Designing a minibinder against a Sodalis DUF7446 protein

The target is a DUF7446 family protein from Sodalis, or possibly one domain of it. Its binding site consists of beta strands and adjoining loops, which offer both nonpolar surface and backbone groups for hydrogen bonding.

Target sequence: MAKNIHIGLSPLTGTIFAGTAKPMKGGPAGAMQFTGEKVDVTDLALGAVAQKLAMEGGVASFTMVDGRTLQLRAEYIAKPAAPIVRRCPRCGSSLVTTERRPNGNSTCDQGHIFPTASANGGSHGKN

Starting minibinder, 74 residues: ELTFTLTREGDHIRVTMEVLTKKKKLLHIKVDALKLDDGNQLVEVEIFDEDGNQVQPKKIFEIKPDDDFFFEFD

Co-folded model of the target and the binder:
């Protein structure tokens, strides 16, 4: 007879384990105890679920017996933007005061005035 | 709302969680585990239905340090 592999979340550790299991003697009905070697499959299980959600448009839905819908979702969190370091195009100074208006100018510590859009700067390894 | 909350308070681990049965019913479970000096944990489990009614007697049991358990309901 083929082994019956269970996957379950431990309430004691928050770990998802896989392994053979039996009803827990002395425990509540519905509690299952692993009967042999158990494997931490948390990362594998979460990864497989994330891949499944990507195939299904980011949400999986299940209809419950009471008519409610259970949804499982995954989303990416945007990375924080790197600070922009503006530099004077004439002297390279990074000590620049910028007007907070569209089409405004910036002024460097050497007194050079230039359109803010012309300042040398960026977040990708420029400093 | 499906929740799982685990907090550590001294030697206690306290968990509130929701578990979906195989027949797609929702249960609410409270677990309190106390780590004992011998390394075992003394575990208390309370199980409620979605209306808040306790569906079985509270259970208290010990589990060995290398053992673990999970819930699976029909």
């Amino acid at each position: 007879m083929a082994k019956n592999i269970h996957i379950g979340l431990s309430p004691l550790t928050g770990t998802i384990f896989a392994g053979t299991a039996k009803p827990m003697k002395g425990g509540p009905a519905g509690a299952m105890q692993f009967t042999g070697e158990k494997v931490d499959v948390t990362d594998l299980a979460l990864g497989a679920v994330a891949q499944k959600l990507a195939m299904e448009g980011g949400v999986a839905s299940f209809t419950m017996v009471d008519g409610r819908t259970l949804q499982l979702r995954a989303e990416y969190i945007a990375k924080p933007a790197a600070p922009i370091v503006r530099r004077c195009p004439r002297c390279g100074s990074s000590l620049v005061t910028t007007e907070r208006r569209p089409n405004g100018n910036s002024t460097c510590d050497q007194g050079h005035i230039f359109p803010t859009a012309s300042a040398n700067g960026g977040s990708h390894g420029k400093n | 709302e499906l929740t799982f909350t685990l907090t550590r308070e001294g030697d206690h681990i306290r968990v509130t969680m929701e578990v979906l049965t195989k027949k797609k019913k929702l249960l609410h479970i409270k677990v309190d585990a106390l780590k004992l000096d011998d390394g075992n944990q003394l575990v208390e489990v309370e199980i409620f239905d979605e209306d808040g009614n306790q569906v079985q007697p509270k259970k208290i049991f010990e589990i060995k340090p290398d053992d673990d358990f999970f819930f699976e309901f029909d």

All structures and binding outcomes here are computed rather than measured.

In the starting design, the binder segment from Asp68 to Phe73 lies along target residues Gly30 to Phe34 and also reaches the target's Pro11 and Leu12. Binder Phe61 rests against the target loop around Pro28, and binder Leu20 meets target Met64. Each candidate is made from, and compared with, the best design so far, called the parent sequence. Edits carry forward only when the candidate improves on it.

Once valine 31 to histidine and phenylalanine 69 to isoleucine are made, binding is expected to decrease sharply. In the parent sequence, Val31 only grazes target Pro11 and Leu12, whereas Phe69 packs against both and against target Met24. The candidate cannot be placed reliably on the target. Losing the aromatic ring is a plausible cause, but the histidine may contribute.

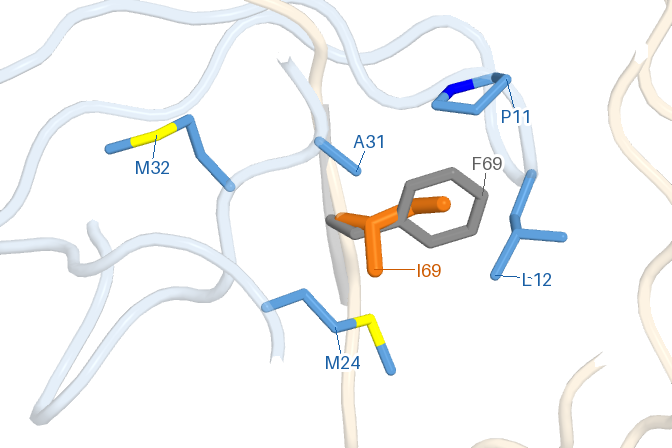
Phenylalanine 69 to isoleucine, with the old side chain in gray, the new one in orange, and target residues including Pro11, Leu12 and Met24 in blue. Dashes in these pictures mark polar contacts in a single prediction; the description keeps to bonds found in a majority of the models.

Introducing leucine 6 to tryptophan, glutamate 50 to asparagine, phenylalanine 70 to tyrosine and glutamate 72 to asparagine is predicted to leave binding about the same. Binder Tyr70 keeps the ring's contacts and hydrogen bonds to target His6, while position 72 loses its bond to that histidine. Binder Trp6 bonds to the backbone of target Pro11 and Leu12, and Asn50 removes a negative charge near target Asp66. Any benefit may be offset as binder Phe4 loses its packing on target Leu9 and Pro11.

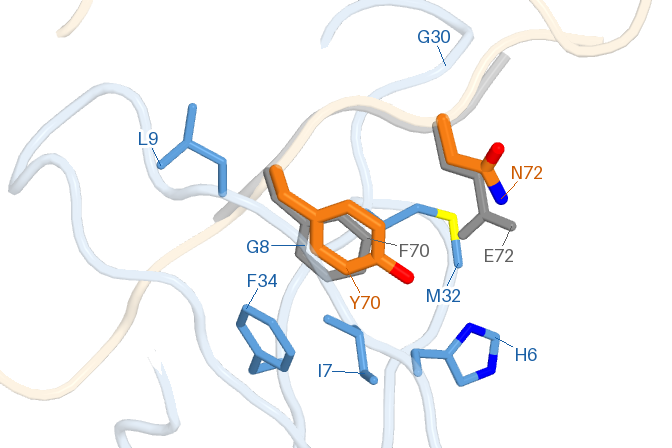
Phenylalanine 70 to tyrosine and glutamate 72 to asparagine, with target His6, Gly30, Met32 and Phe34.

After aspartate 67 to asparagine, phenylalanine 70 to methionine, phenylalanine 71 to tyrosine and glutamate 72 to histidine, the binder shows a large predicted loss in affinity. In the parent sequence, Asp67 and Glu72 hydrogen bond to target Gln33 and His6, respectively, and both rings lie against the target. No dependable complex emerges for the candidate, so the loss cannot be traced to one edit.

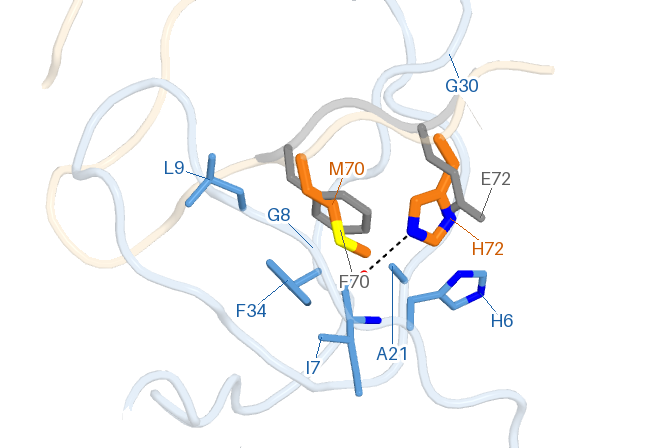
Phenylalanine 70 to methionine and glutamate 72 to histidine, with target His6, Ala21, Gly30 and Phe34.

With phenylalanine 61 to leucine and phenylalanine 70 to glutamate, binding is expected to fall far below that of the parent sequence. Binder Phe61 normally covers target Met24, Gly27 and Pro28, while Phe70 sits among target His6, Gly8, Ala21, Met32 and Phe34. Burying a carboxylate in that largely nonpolar patch is probably costly, although the bound arrangement is uncertain and neither edit is tested alone.

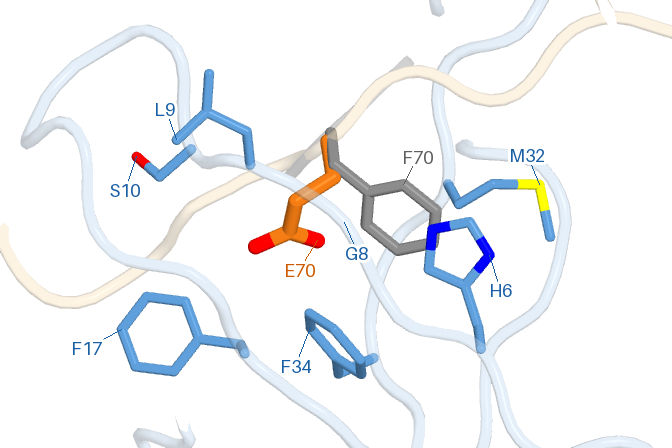
Phenylalanine 70 to glutamate, with target His6, Gly8, Met32 and Phe34.

Introducing valine 15 to isoleucine and alanine 33 to leucine lowers predicted binding. Binder Leu33 packs against target Leu12, which alanine scarcely reaches, but Ile15 makes less contact with target Pro11 than valine does. Binder Phe4 and Asp68 also lose packing on target Leu9 and Lys38, respectively. The added bulk may shift how the binder sits.

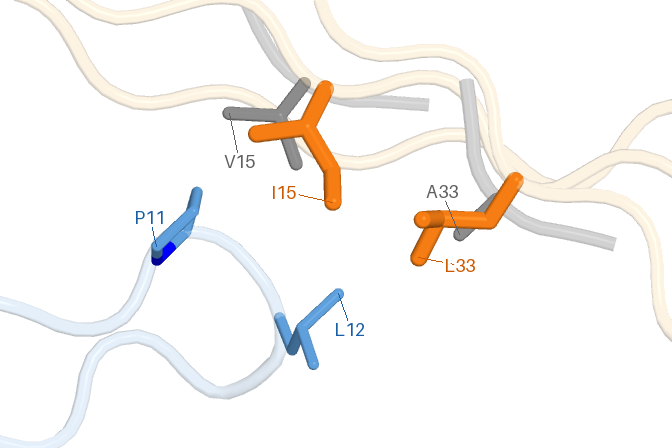
Valine 15 to isoleucine and alanine 33 to leucine, with target Pro11 and Leu12.

After leucine 6 to tyrosine, modelled affinity is on a par with the parent sequence. The leucine, in the binder's first strand, only brushes target residues Pro11 to Gly14. Tyrosine packs along that stretch and hydrogen bonds to its backbone. The new bonds may merely repay the cost of removing water from the groups involved.

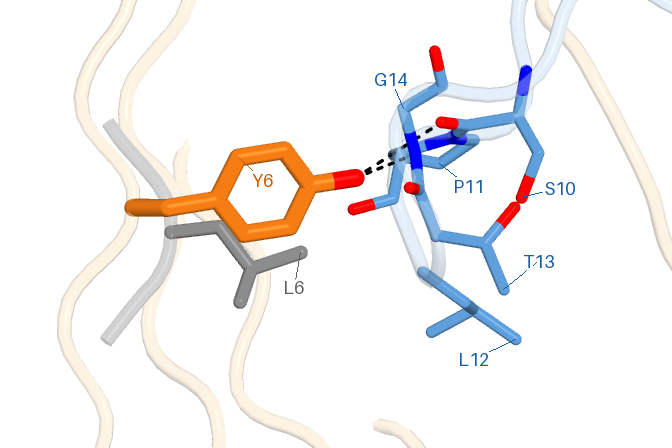
Leucine 6 to tyrosine, with target residues Ser10 to Gly14.

Once phenylalanine 69 to lysine is made, binding is expected to decrease greatly. A flexible, charged side chain replaces the ring lying against target Pro11, Leu12 and Met24, and no convincing bound structure results. This single edit isolates position 69 and suggests that its nonpolar surroundings need a hydrophobic partner. The earlier isoleucine candidate hints that ring shape matters too.

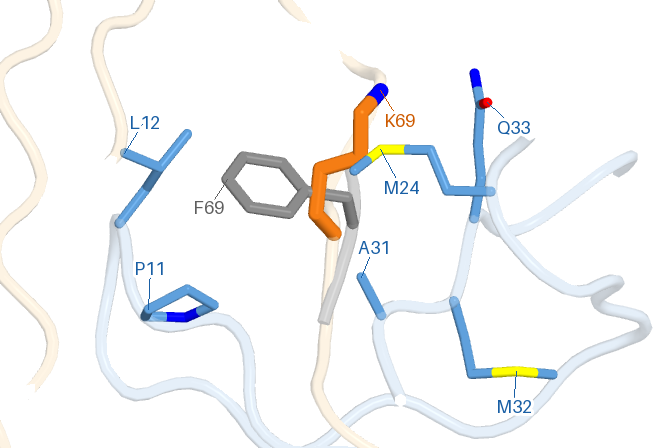
Phenylalanine 69 to lysine, with target Pro11, Leu12, Met24 and Met32.

Introducing leucine 20 to isoleucine raises predicted binding. This residue in the binder's second strand keeps its contact with target Met64 and now reaches target Leu70, while binder Met17 gains packing on target Pro11. The two side chains are isomers, so the gain probably reflects a better fit in shape. The candidate becomes the parent sequence.

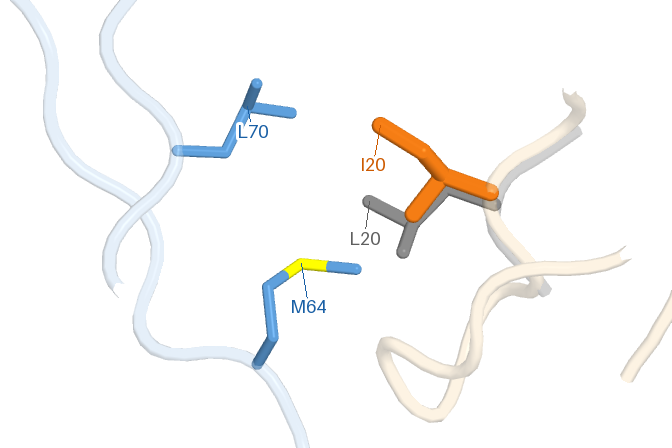
Leucine 20 to isoleucine, with target Met64 and Leu70.

After valine 15 to threonine and valine 45 to threonine, the binder shows a predicted gain in affinity. Threonine resembles valine in shape but carries a hydroxyl, and binder Thr15 keeps the packing on target Pro11 while adding a hydrogen bond to its backbone. Binder Thr45 still meets target Pro28, and binder Leu6 settles against target Leu12 and Thr13. The new bond is a reasonable explanation, though the edits are not separated. Both carry forward.

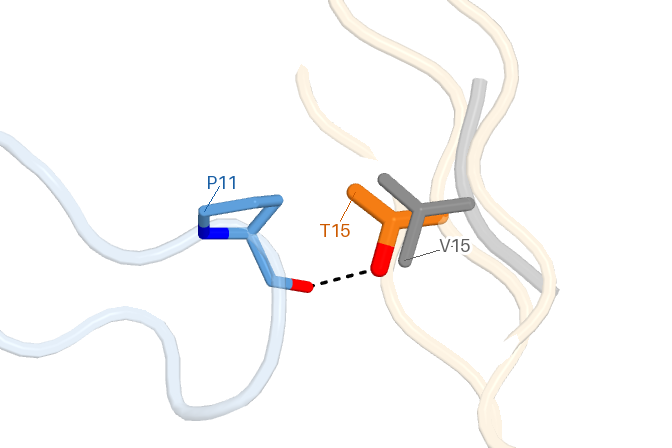
Valine 15 to threonine, with target Pro11.

With threonine 3 to phenylalanine, glutamate 18 to aspartate, lysine 25 to arginine and aspartate 66 to glycine, binding is expected to increase. Binder Arg25 packs against target Val65, which the lysine only skims, while positions 3 and 18 have no lasting target contact before or after. Binder Gly66 retains the backbone hydrogen bond to target Lys38, and nearby Asp68 gains a backbone pairing with target Phe34, perhaps helped by glycine's flexibility. Some packing by binder Phe4 and Thr45 is lost. No edit can be credited alone, and all four enter the parent sequence.

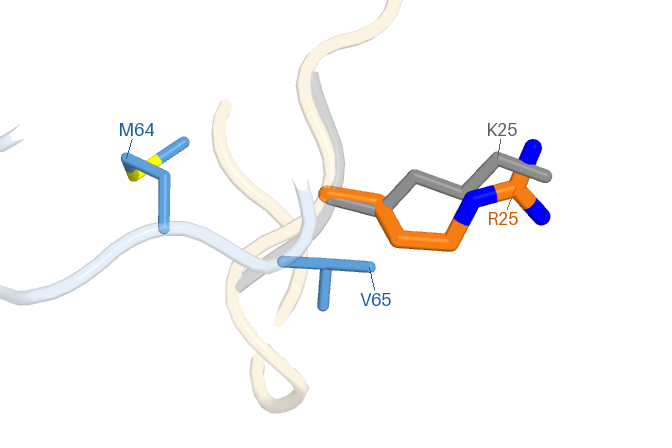
Lysine 25 to arginine, with target Met64 and Val65.

Introducing aspartate 68 to glutamate leaves predicted binding essentially unchanged. Either acid in this binder loop hydrogen bonds to target Ser10, lies against target Phe17 and Lys38, and pairs with the backbone of target Phe34. The longer glutamate adds packing on that phenylalanine without evident benefit, so aspartate stays.

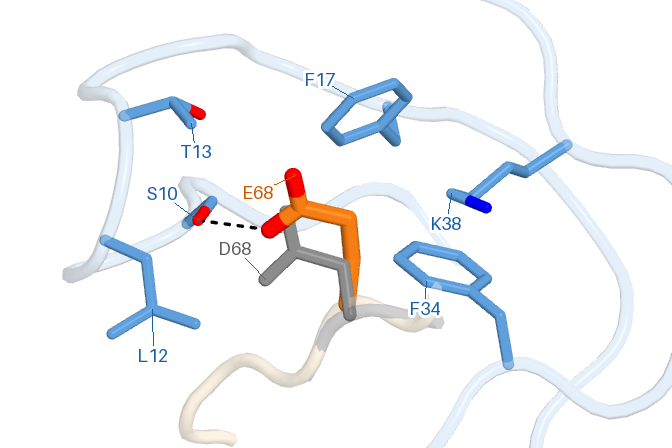
Aspartate 68 to glutamate, with target Ser10, Phe17, Phe34 and Lys38.

After leucine 2 to tyrosine, leucine 26 to phenylalanine, glutamine 41 to serine and glutamine 56 to asparagine, the binder shows a loss in computed affinity. Binder Phe26 gains packing on target Met64 and Arg68. However, position 2 lets go of target Leu70, position 41 loses a faint contact with target Leu12, and the shorter Asn56 no longer bonds to the backbone of target Ala29. These losses apparently outweigh the gain.

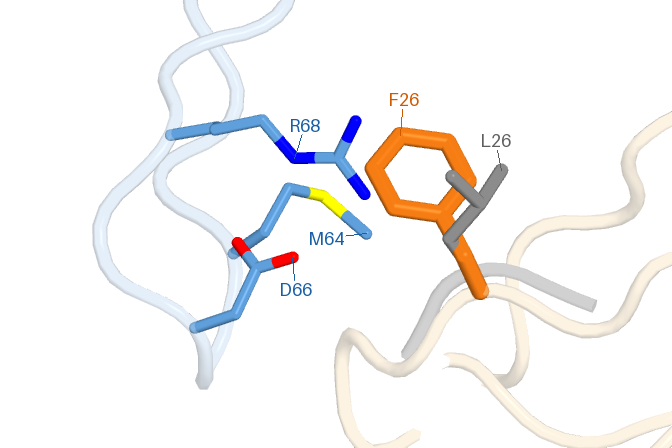
Leucine 26 to phenylalanine, with target Met64, Asp66 and Arg68.

Once threonine 45 to histidine and lysine 59 to tyrosine are made, binding is expected to decrease. Binder His45 presses more closely on target Pro28 than threonine does, and Tyr59 adds hydrogen bonds to the backbone of target Gly26 and Gly27. Yet binder Ile47, Gln56 and Phe61 each lose packing on that loop, suggesting that the new rings displace useful contacts.

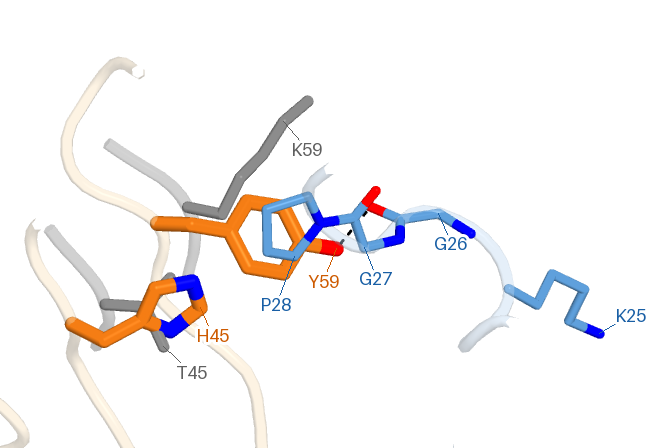
Lysine 59 to tyrosine and threonine 45 to histidine, with target residues Lys25 to Pro28.

Introducing phenylalanine 73 to asparagine greatly lowers predicted binding. Near the binder's C terminus, the ring lies against target Gly30, whereas asparagine finds no stable partner. Glycine leaves its backbone accessible to a flat ring, which may explain the preference. Contacts also shift elsewhere, but these modest changes do not fully explain so large a loss.

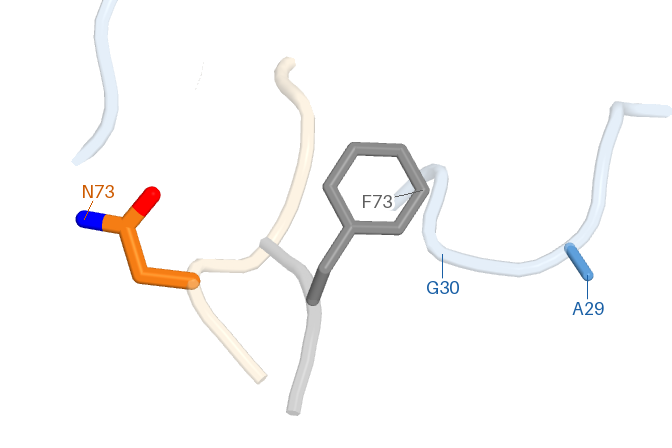
Phenylalanine 73 to asparagine, with target Ala29 and Gly30.

After leucine 6 to serine, valine 31 to tyrosine, phenylalanine 61 to threonine and isoleucine 63 to valine, predicted affinity drops steeply. Binder Ser6 gives up target Leu12 and Thr13, Thr61 hardly reaches the target loop from Met24 to Pro28, and Val63 loses already marginal contacts. Binder Tyr31 still meets target Pro11, but Thr15 loses its hydrogen bond there. Reduced nonpolar coverage of both target loops probably contributes.

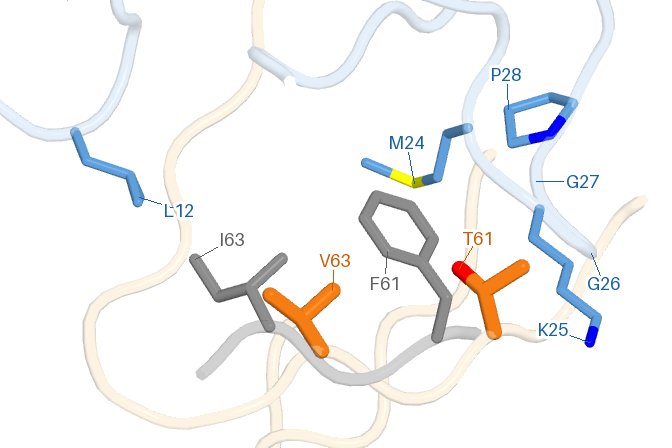
Phenylalanine 61 to threonine and isoleucine 63 to valine, with target Leu12 and Met24 to Pro28.

With leucine 6 to lysine and arginine 25 to glutamate, binding is expected to weaken. Binder Lys6 keeps contact with target Thr13, but neither it nor binder Ile13 now packs on target Leu12. Binder Glu25 still rests on target Val65. Uncovering the target leucine is one possible cause, and the charge reversal at position 25 is another.

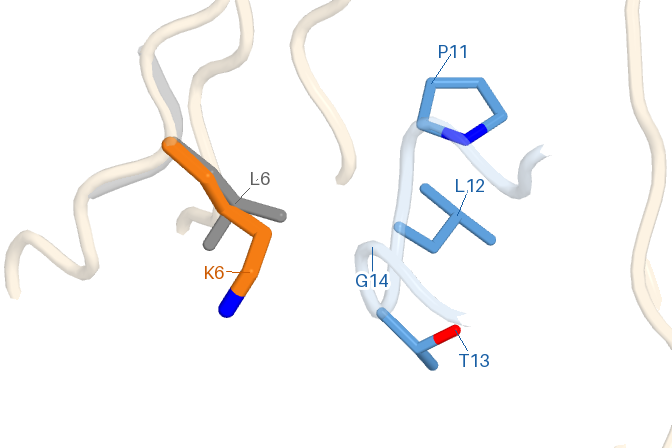
Leucine 6 to lysine, with target residues Pro11 to Gly14.

Introducing lysine 23 to methionine is predicted to leave binding intact. Either side chain in this binder loop makes only glancing contact with target Val65, so its chemistry seems to matter little. The parent sequence keeps lysine.

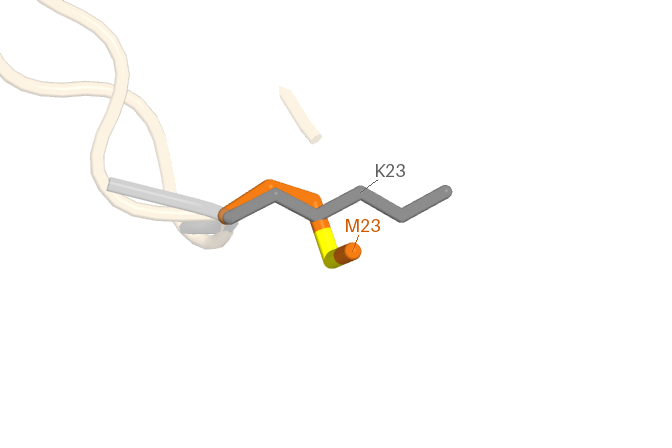
Lysine 23 to methionine, with no target residue near enough to be drawn.

After alanine 33 to valine and threonine 45 to arginine, the binder shows a predicted loss in affinity. The larger side chains turn light contacts with target Leu12 and Pro28 into packing. However, binder Ile13 and Ile47 lose their hold on those same residues, and binder Gln56 loses its hydrogen bond to target Ala29. As with earlier enlargements at positions 33 and 45, new contacts seem to come at the expense of existing ones.

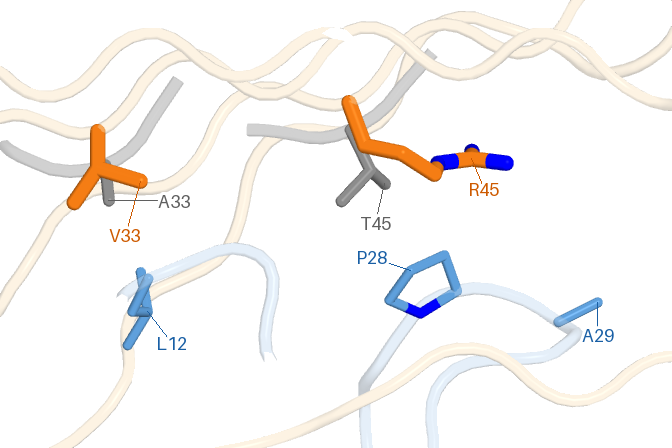
Threonine 45 to arginine and alanine 33 to valine, with target Leu12, Pro28 and Ala29.

The best design overall combines threonine 3 to phenylalanine, valine 15 to threonine, glutamate 18 to aspartate, leucine 20 to isoleucine, lysine 25 to arginine, valine 45 to threonine and aspartate 66 to glycine. It is predicted to bind far better than the starting design, and its interface is modelled with confidence.

Final sequence: ELFFTLTREGDHIRTTMDVITKKKRLLHIKVDALKLDDGNQLVETEIFDEDGNQVQPKKIFEIKPGDDFFFEFD

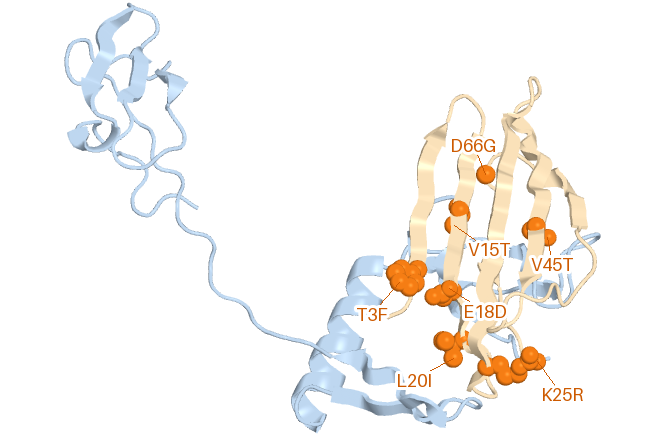
The whole final complex, with the target in pale blue, the binder in pale orange and side chains that differ from the start as orange spheres.

Against this target, the predictions favor a binder whose residues 68, 70 and 72 pair with the backbone of target Phe34, Met32 and Gly30, supported by aromatic side chains. The clearest cases are binder Phe69, against target Pro11, Leu12 and Met24, and binder Phe73, over target Gly30. Combined edits suggest that position 70 wants phenylalanine or tyrosine and that Phe61 should remain over the target's Pro28 loop. Binder position 68 accepts either acidic residue.

Around this segment, the predictions favor edits that preserve size: isoleucine at binder position 20 against target Met64 and Leu70, and threonines at 15 and 45, the former bonding to the backbone of target Pro11. Binder Arg25 and Gly66 are supported only as part of a group. Position 6 tolerates leucine or an aromatic residue, whereas candidates with serine or lysine there fare worse. The edits to avoid are those that trade the interface rings for charged or small polar side chains, and probably those that add bulk at binder positions 33 and 45, where extra contact accompanies weaker predicted binding.